Mutational analysis of a nanobody against an archaeal AsnC/Lrp ligand-binding domain

The target is an archaeal protein containing the ligand-binding domain of the AsnC/Lrp family of transcription regulators, and the sequence used may represent only one domain of it. The binder is a nanobody, numbered sequentially along its chain rather than by an antibody convention. All structures here are computed, and every effect on binding is a prediction rather than a measurement.

Target sequence: MAYGVLLLKVEWKNLREVIKKVAELEKVVDVFPVYGEYDVVVIIEGEDYAEIATITSEVNGYRGVKRSETLVAG

Starting nanobody: QVQLVESGGGLVQAGGSLRLSCAASGSVHSIDGMGWYRQAPGKQREVVATSTLGEPPKYADSVKGRFTISRDNDKNTVDLQMNNLKPEDTADYYCRASIEPAPLWLRIYWGQGTQVTVSS

Computed backbone of the complex, before any changes:
């Protein structure tokens, strides 16, 4: 298994919508707002790094997500 | 912390009914969503039904009209009434909850699963 940390910059009017939609993803463990360059942190536990990349790509397509950065353990 | 415990699984003949229940216990503050997933041997886990505050229940196409999700927010439970069961409903059924430890923070919890076997 592999862990990923998604850092999301989101349109502030979509913050709640993005958080709730991300929380619906099966492999998400935690999602919460932060202060700084990014607005939301998402913790993902995937089977492998390829699954984390797939989830990242899906989240980048959500309405209100302006950009993302993904950190993987390993 | 928070634990989800499923119950109600078992062996039933096709056409029969079962009621699954999931109770959240521990440091439970505010539950945003609760739902049921299932995984048959050798298959990918799939969503069966979800109940999120402020939204109507959602169901997988394969169970619509046969399964009903219901939620008791006072008891922090979610039930799945399964009617007209078919052999393809055979799977491990898992409870999943999204719980708010703080505003806009959603943490995900899973139960240990309960086995449902539908014989022909």
């Amino acid at each position: 298994m592999a862990y990923g940390v998604l850092l999301l910059k989101v349109e502030w009017k979509n913050l709640r919508e993005v958080i709730k939609k991300v929380a619906e993803l099966e492999k998400v463990v935690d999602v919460f707002p932060v202060y700084g360059e990014y607005d939301v942190v998402v913790i993902i536990e995937g089977e492998d790094y390829a699954e984390i990349a797939t989830i990242t790509s899906e989240v980048n397509g959500y309405r209100g997500v302006k950009r993302s950065e993904t950190l993987v353990a390993g | 912390q928070v634990q989800l415990v499923e119950s109600g699984g078992g062996l039933v003949q096709a056409g029969g009914s079962l009621r699954l229940s999931c109770a959240a216990s521990g440091s439970v503050h505010s539950i945003d969503g609760m739902g049921w997933y299932r995984q048959a041997p050798g298959k990918q886990r799939e969503v069966v039904a979800t109940s999120t505050l402020g939204e109507p229940p959602k169901y997988a196409d394969s169970v619509k009209g046969r399964f009903t999700i219901s939620r008791d927010n006072d008891k922090n439970t979610v039930d799945l009434q399964m009617n007209n069961l078919k052999p393809e409903d055979t799977a491990d059924y898992y409870c999943r909850a999204s719980i708010e430890p703080a505003p806009l923070w959603l943490r995900i919890y899973w139960g240990q699963g309960t086995q449902v076997t539908v014989s022909s």

The site on the target comprises a helix (Leu15, Arg16, Ile19, Lys20, Ala23 and Glu24), a loop (Leu25, Glu26 and Val28) and a strand (Val29 to Pro33). In the starting model, the nanobody's CDR3 pairs with the strand through backbone hydrogen bonds, while its framework meets the loop. Each trial mutates the best design so far, called the incumbent, and is compared with it.

Trial 1 makes two CDR3 mutations, L104G/L106I. Leu104 rests against target Arg16 and Pro33, while Leu106 lies on Ile19, Lys20 and Ala23 and shares a backbone hydrogen bond with Val31. The predicted binding outcome, with the starting design as the point of comparison, is a wash. Ile106 keeps all the leucine's contacts, as suits a hydrophobic residue of equal size. Gly104 only grazes the target, and binder Trp105 stops packing against target Asp30. These losses seem to be tolerated or offset, and neither mutation is retained.

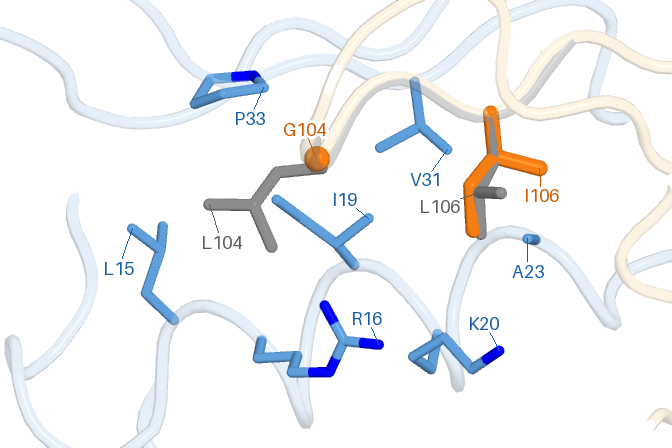
L104G/L106I, with old side chains in gray, new ones in orange and target residues, including Arg16, Ile19, Ala23 and Pro33, in blue. The close-ups each come from a single predicted structure, whose polar contacts are dashed; the text counts only contacts that most of the models share.

Trial 2 introduces T52I in CDR2, where the threonine makes only glancing contact with target Lys20. Grafting T52I onto the incumbent improves its predicted grip on the target. Ile52 packs against target Glu24, probably because the larger, nonpolar side chain can cover the aliphatic stem of the glutamate. This variant becomes the incumbent.

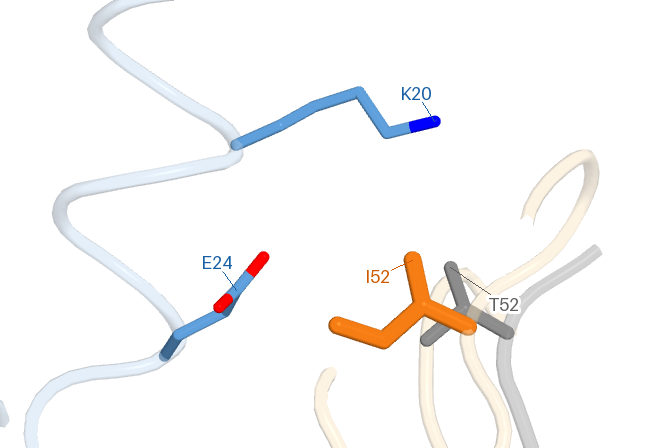
T52I beside target Lys20 and Glu24.

Trial 3 combines I52Y/R107H. Ile52 leans on target Glu24, and Arg107 in CDR3 both packs against target Asp30 and forms a salt bridge with it. In this mutant, predicted target binding is diminished. Tyr52 still meets Glu24, and His107 stays against Asp30 with a hydrogen bond in place of the salt bridge. Either the bulk of the tyrosine or the shorter, largely neutral histidine could be responsible, and both are discarded.

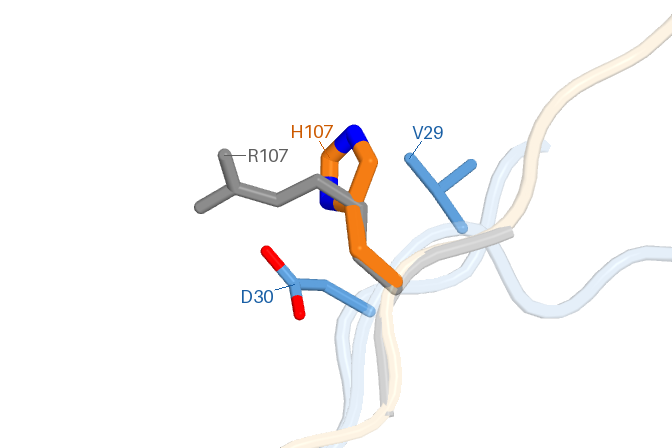
R107H with target Val29 and Asp30.

Trial 4 tests K58R in CDR2, at a lysine that forms a salt bridge with target Glu24 in the incumbent. K58R leaves the modelled hold of the binder about as it was. Arg58 makes the same bridge, suggesting that either positive side chain can serve here. The incumbent keeps its lysine.

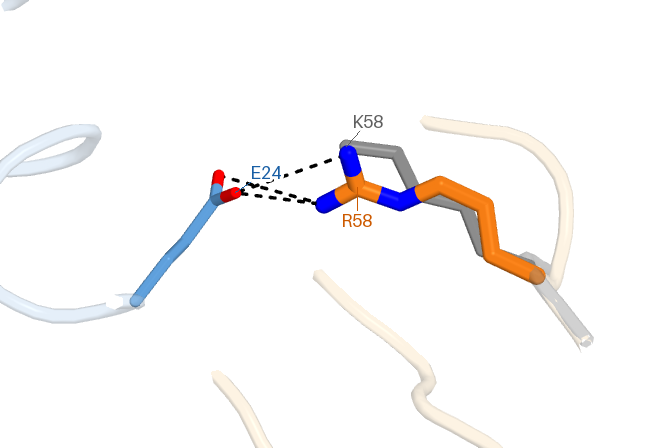
K58R with target Glu24.

Trial 5 pairs P57L/W105H. Pro57 in CDR2 has no persistent contact with the target, whereas Trp105 in CDR3 hydrogen-bonds to target Asp30 and packs against both Asp30 and Phe32. The computed outcome for binding is a gain over the incumbent. His105 retains the hydrogen bond and the contact with Phe32, while Leu57 stays clear of the target. A smaller polar ring may suit this partly charged surface, or replacing the proline may relax CDR2, but the two effects cannot be separated. Both mutations are carried forward.

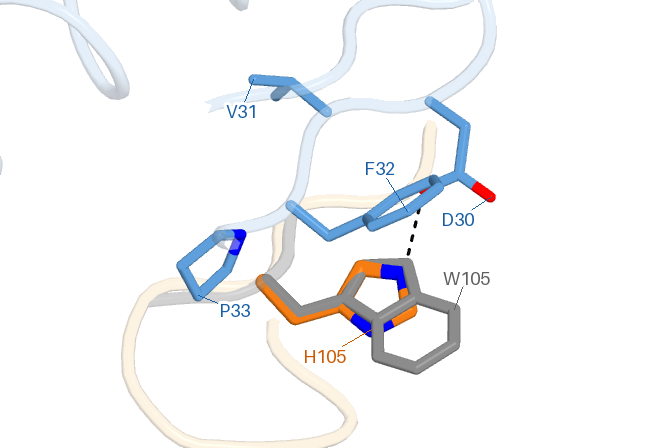
W105H against the target strand from Asp30 to Pro33.

Trial 6 makes S30G/E100I, in CDR1 and CDR3 respectively, at two residues with no steady target contact. Grafting the pair onto the incumbent greatly loosens its predicted grip. Neither new residue engages the target, yet contacts shift elsewhere. Binder Asp32 loses its salt bridge to target Lys20, Ile52 leaves Glu24, and binder Tyr37 trades packing on Glu26 for a hydrogen bond to Glu24. An indirect change in loop shape is a plausible cause, and the pair is dropped.

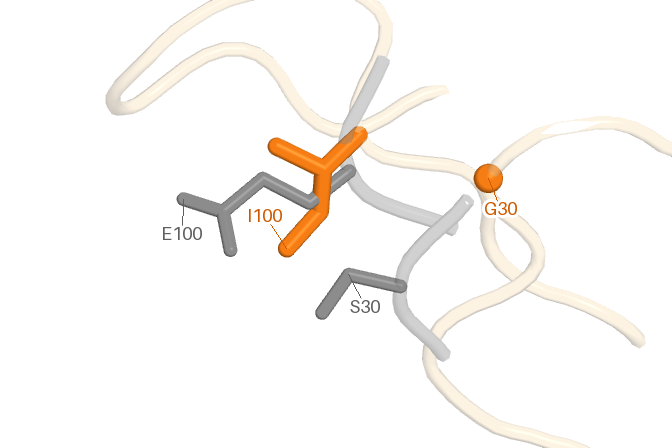
S30G/E100I, with no target residue near enough to be drawn.

Trial 7 introduces L104V. In the present incumbent, Leu104 reaches target Leu15 as well as Arg16 and Pro33. Predicted binding of the mutant is sharply diminished. Val104 keeps Arg16 and Pro33 but falls short of Leu15. Size alone is an incomplete explanation, since glycine was tolerated alongside L106I in the starting design. That design had no Leu15 packing to lose, however, and valine's branching next to the backbone may also constrain the loop. Leu104 stays.

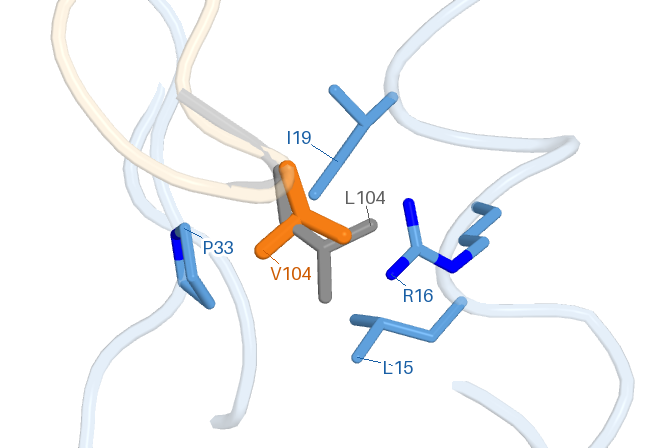
L104V among target Leu15, Arg16, Ile19 and Pro33.

Trial 8 combines S30G/K58R, replacing a serine without lasting target contact and the lysine paired with target Glu24. These mutations leave the predicted hold looser than the incumbent's. Arg58 preserves the salt bridge and Gly30 makes no steady contact, so the contacts do not explain the loss. K58R alone was neutral on an earlier incumbent, and both variants containing S30G fare poorly, which casts suspicion on the added flexibility of glycine without proving it responsible. Neither mutation is kept.

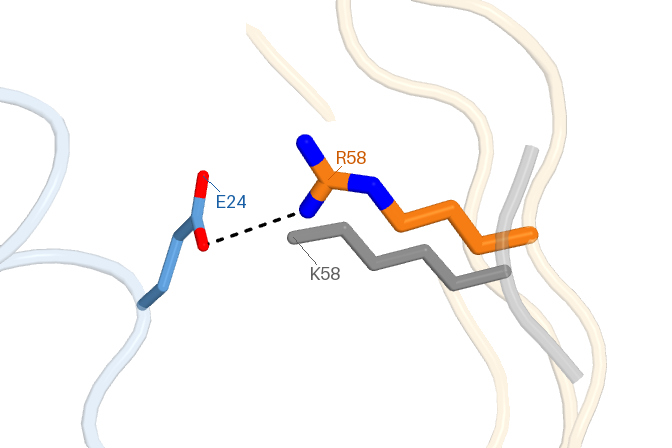
K58R next to target Glu24.

Trial 9 makes R107K/I108H in CDR3. Arg107 lies against target Asp30 and pairs with its charge, while Ile108 covers target Val28 and Val29 and hydrogen-bonds to Val29 backbone to backbone. The predicted binding outcome is a large loss. The variant has no reliable pose, so new contacts cannot be assigned. Lysine conserves the charge, whereas histidine puts a polar ring where two valines offer a hydrophobic surface. This makes I108H the likelier cause, though it is not tested alone, and the incumbent stands.

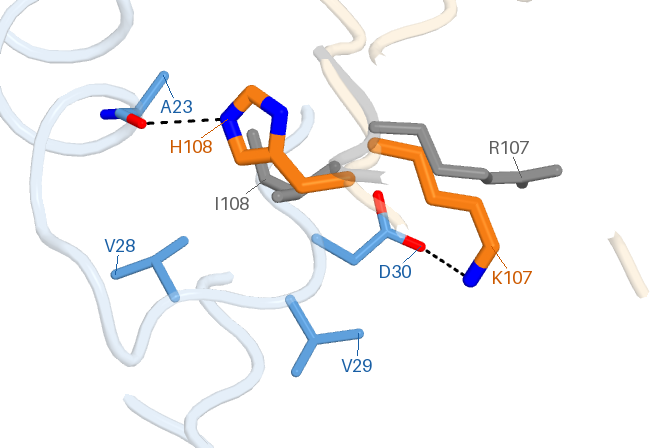
R107K/I108H with target Ala23, Val28, Val29 and Asp30.

Trial 10 tests R96N/H105G, again in CDR3. Arg96 hydrogen-bonds to the backbone of target Ala23 and Leu25, and His105 engages Asp30 and Phe32. Grafting these mutations onto the incumbent loosens its modelled grip severely. The nanobody takes a different pose, in which Asn96 packs against and hydrogen-bonds to target Tyr49, and Gly105 has no stable contact. Removing two anchors at once probably leaves too little to specify the original orientation. The variant is set aside.

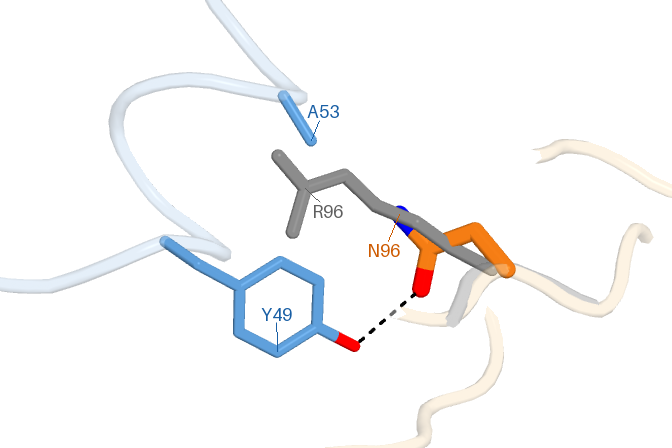
R96N near target Tyr49 and Ala53, with the old binder laid onto the new pose.

Trial 11 pairs R96F/P103V, changing the arginine that binds the target backbone at Ala23 and Leu25 and a CDR3 proline that just brushes target Pro33. Computed binding of this mutant is greatly diminished, and no pose is predicted with confidence. Arginine is well suited to donating hydrogen bonds to carbonyls at the end of a helix, which a phenylalanine side chain cannot do. That fits both variants lacking Arg96, although here the loss of the proline may also unsettle the loop. Neither mutation is adopted.

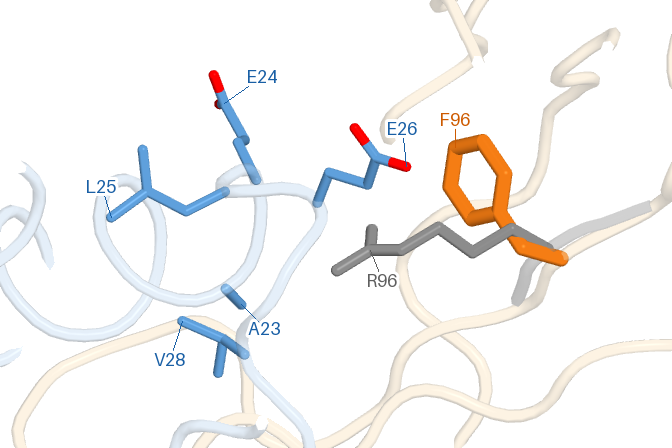
R96F near target Ala23, Glu24, Leu25, Glu26 and Val28, with the variant laid onto the earlier design's pose.

Trial 12 combines K58R/L106M. Lys58 pairs with target Glu24, and Leu106 sits on Ile19, Lys20 and Ala23 while bonding to the backbone of Val31. The two mutations leave the expected hold on the target looser. Met106 keeps these contacts except for Lys20, and Arg58 this time makes no steady contact. Binder Leu104 gains packing on target Ile19, while Arg107 loses its packing on Asp30. Flexible methionine may fit the helix less snugly than leucine or isoleucine, but the missing salt bridge could also contribute. The incumbent is unchanged.

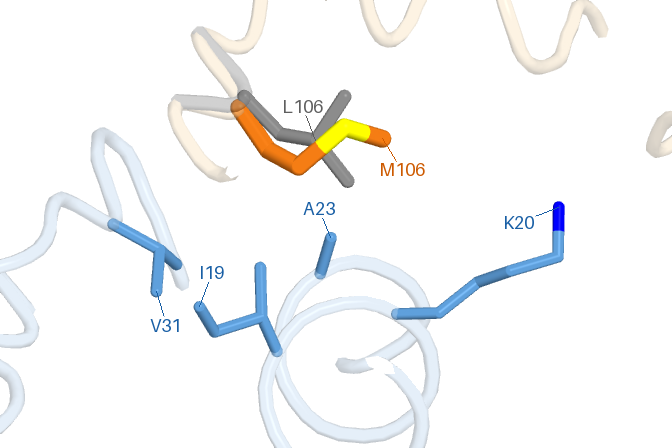
L106M among target Ile19, Lys20, Ala23 and Val31.

Trial 13 makes V28I/H105R. The binder's Val28, in CDR1, has no consistent target contact, while His105 hydrogen-bonds to target Asp30 and rests on Phe32. The predicted outcome against the incumbent is a large loss of binding. Arg105 forms a salt bridge with Asp30 and still meets Phe32, and Ile28 remains off the target, but binder Leu104 no longer packs on target Leu15. The long arginine may displace this part of CDR3, although an indirect effect of V28I is not excluded. Both mutations are dropped.

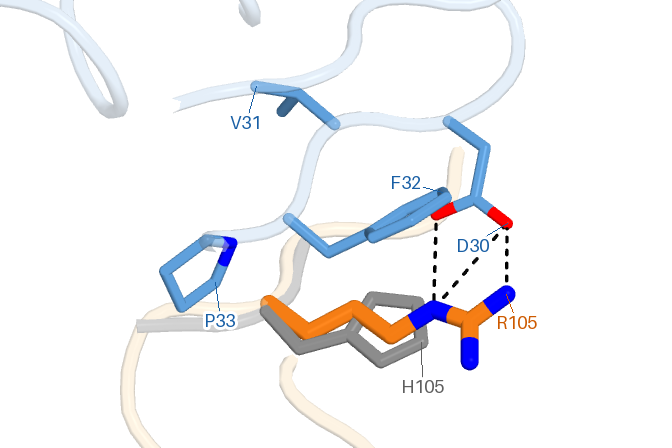
H105R with target Asp30, Val31, Phe32 and Pro33.

Trial 14 introduces L53S in CDR2, where the leucine hydrogen-bonds to target Lys20 through its backbone. Grafting L53S onto the incumbent leaves its predicted grip essentially unchanged. Ser53 makes the same bond, as expected of an interaction that does not involve the binder's side chain. The incumbent stays as it is.

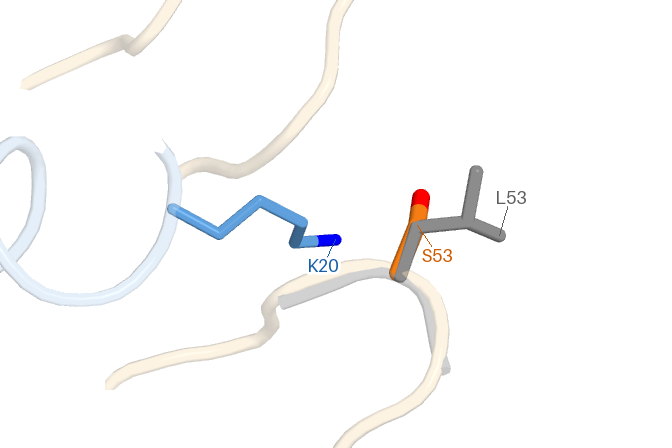
L53S beside target Lys20.

Trial 15 tests L53S/P101E, altering the same backbone partner of target Lys20 together with a CDR3 proline that has no steady target contact. In this mutant, predicted binding is enhanced. Ser53 keeps its hydrogen bond, Glu101 makes no lasting contact, and binder Arg107 loses its salt bridge to target Asp30. Because L53S alone was neutral on the same incumbent, the gain points to P101E, by itself or together with the serine. The contacts do not explain it, though a change in loop conformation or charge is possible. Both mutations enter the incumbent.

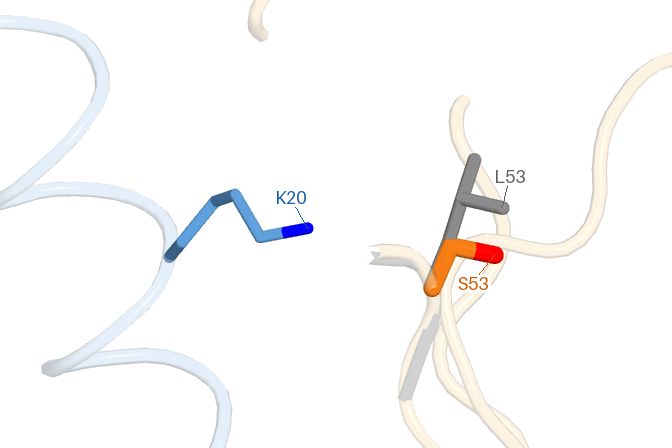
L53S with target Lys20.

Trial 16 makes L104T, at the leucine that spans target Leu15, Arg16 and Pro33. L104T leaves the predicted hold looser than the incumbent's. Like valine, Thr104 retains Arg16 and Pro33 but misses Leu15. Binder Lys58 also loses its bridge to target Glu24, and Leu106 its packing on Lys20. The result again suggests that a short side chain branched next to the backbone is a poor substitute here, and the leucine is kept.

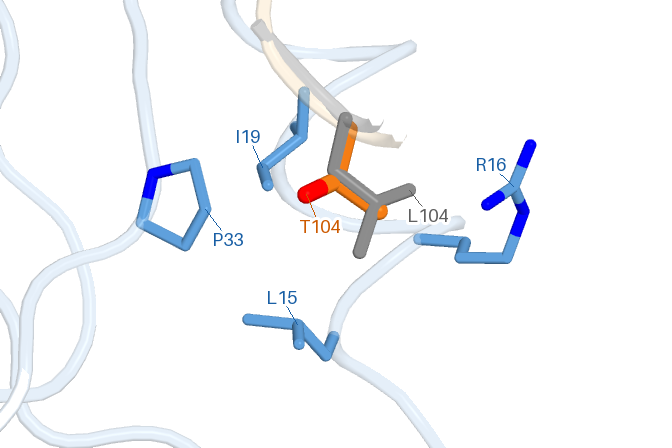
L104T among target Leu15, Arg16, Ile19 and Pro33.

The best design overall is therefore that of trial 15, which carries T52I/L53S/P57L/P101E/W105H. It is predicted to bind far better than the starting nanobody, and its interface is modelled with confidence.

Final nanobody: QVQLVESGGGLVQAGGSLRLSCAASGSVHSIDGMGWYRQAPGKQREVVATSISGEPLKYADSVKGRFTISRDNDKNTVDLQMNNLKPEDTADYYCRASIEEAPLHLRIYWGQGTQVTVSS

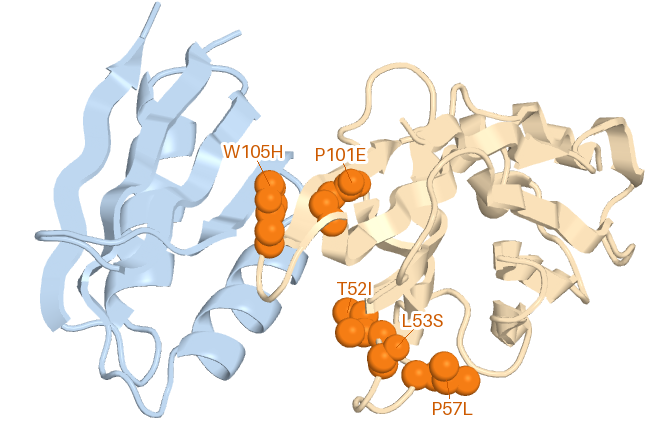
The whole final complex, with the target in pale blue, the binder in pale orange and the side chains that differ from the start as orange spheres.

Taken together, the predictions favor a binder whose CDR3 pairs with the target strand, with the backbones of Leu106 and Ile108 bonded to target Val31 and Val29. They favor aliphatic side chains along this stretch: leucine at 104 to reach target Leu15, leucine or possibly isoleucine at 106 over Ile19 and Ala23, and isoleucine at 108 over the two valines. Position 105 suits a ring that can hydrogen-bond to target Asp30 while resting on Phe32, with histidine in the best design. Arg96 appears to anchor the end of the target helix, although it was only replaced alongside other mutations. Arg107 packs against Asp30, but its salt bridge seems dispensable.

Around this core, the predictions favor isoleucine at binder position 52 against target Glu24, with a positive residue at 58 to pair with the same glutamate. Binder Asp32 and the backbone at 53 hold target Lys20, and framework residues Tyr37, Arg45 and Trp110 surround target Glu26, though of these only position 53 was varied. The predictions argue against valine or threonine at 104. On the weaker evidence of paired mutations, they also disfavor removing Arg96 or placing histidine at 108, methionine at 106, glycine or arginine at 105, or glycine at the binder's position 30.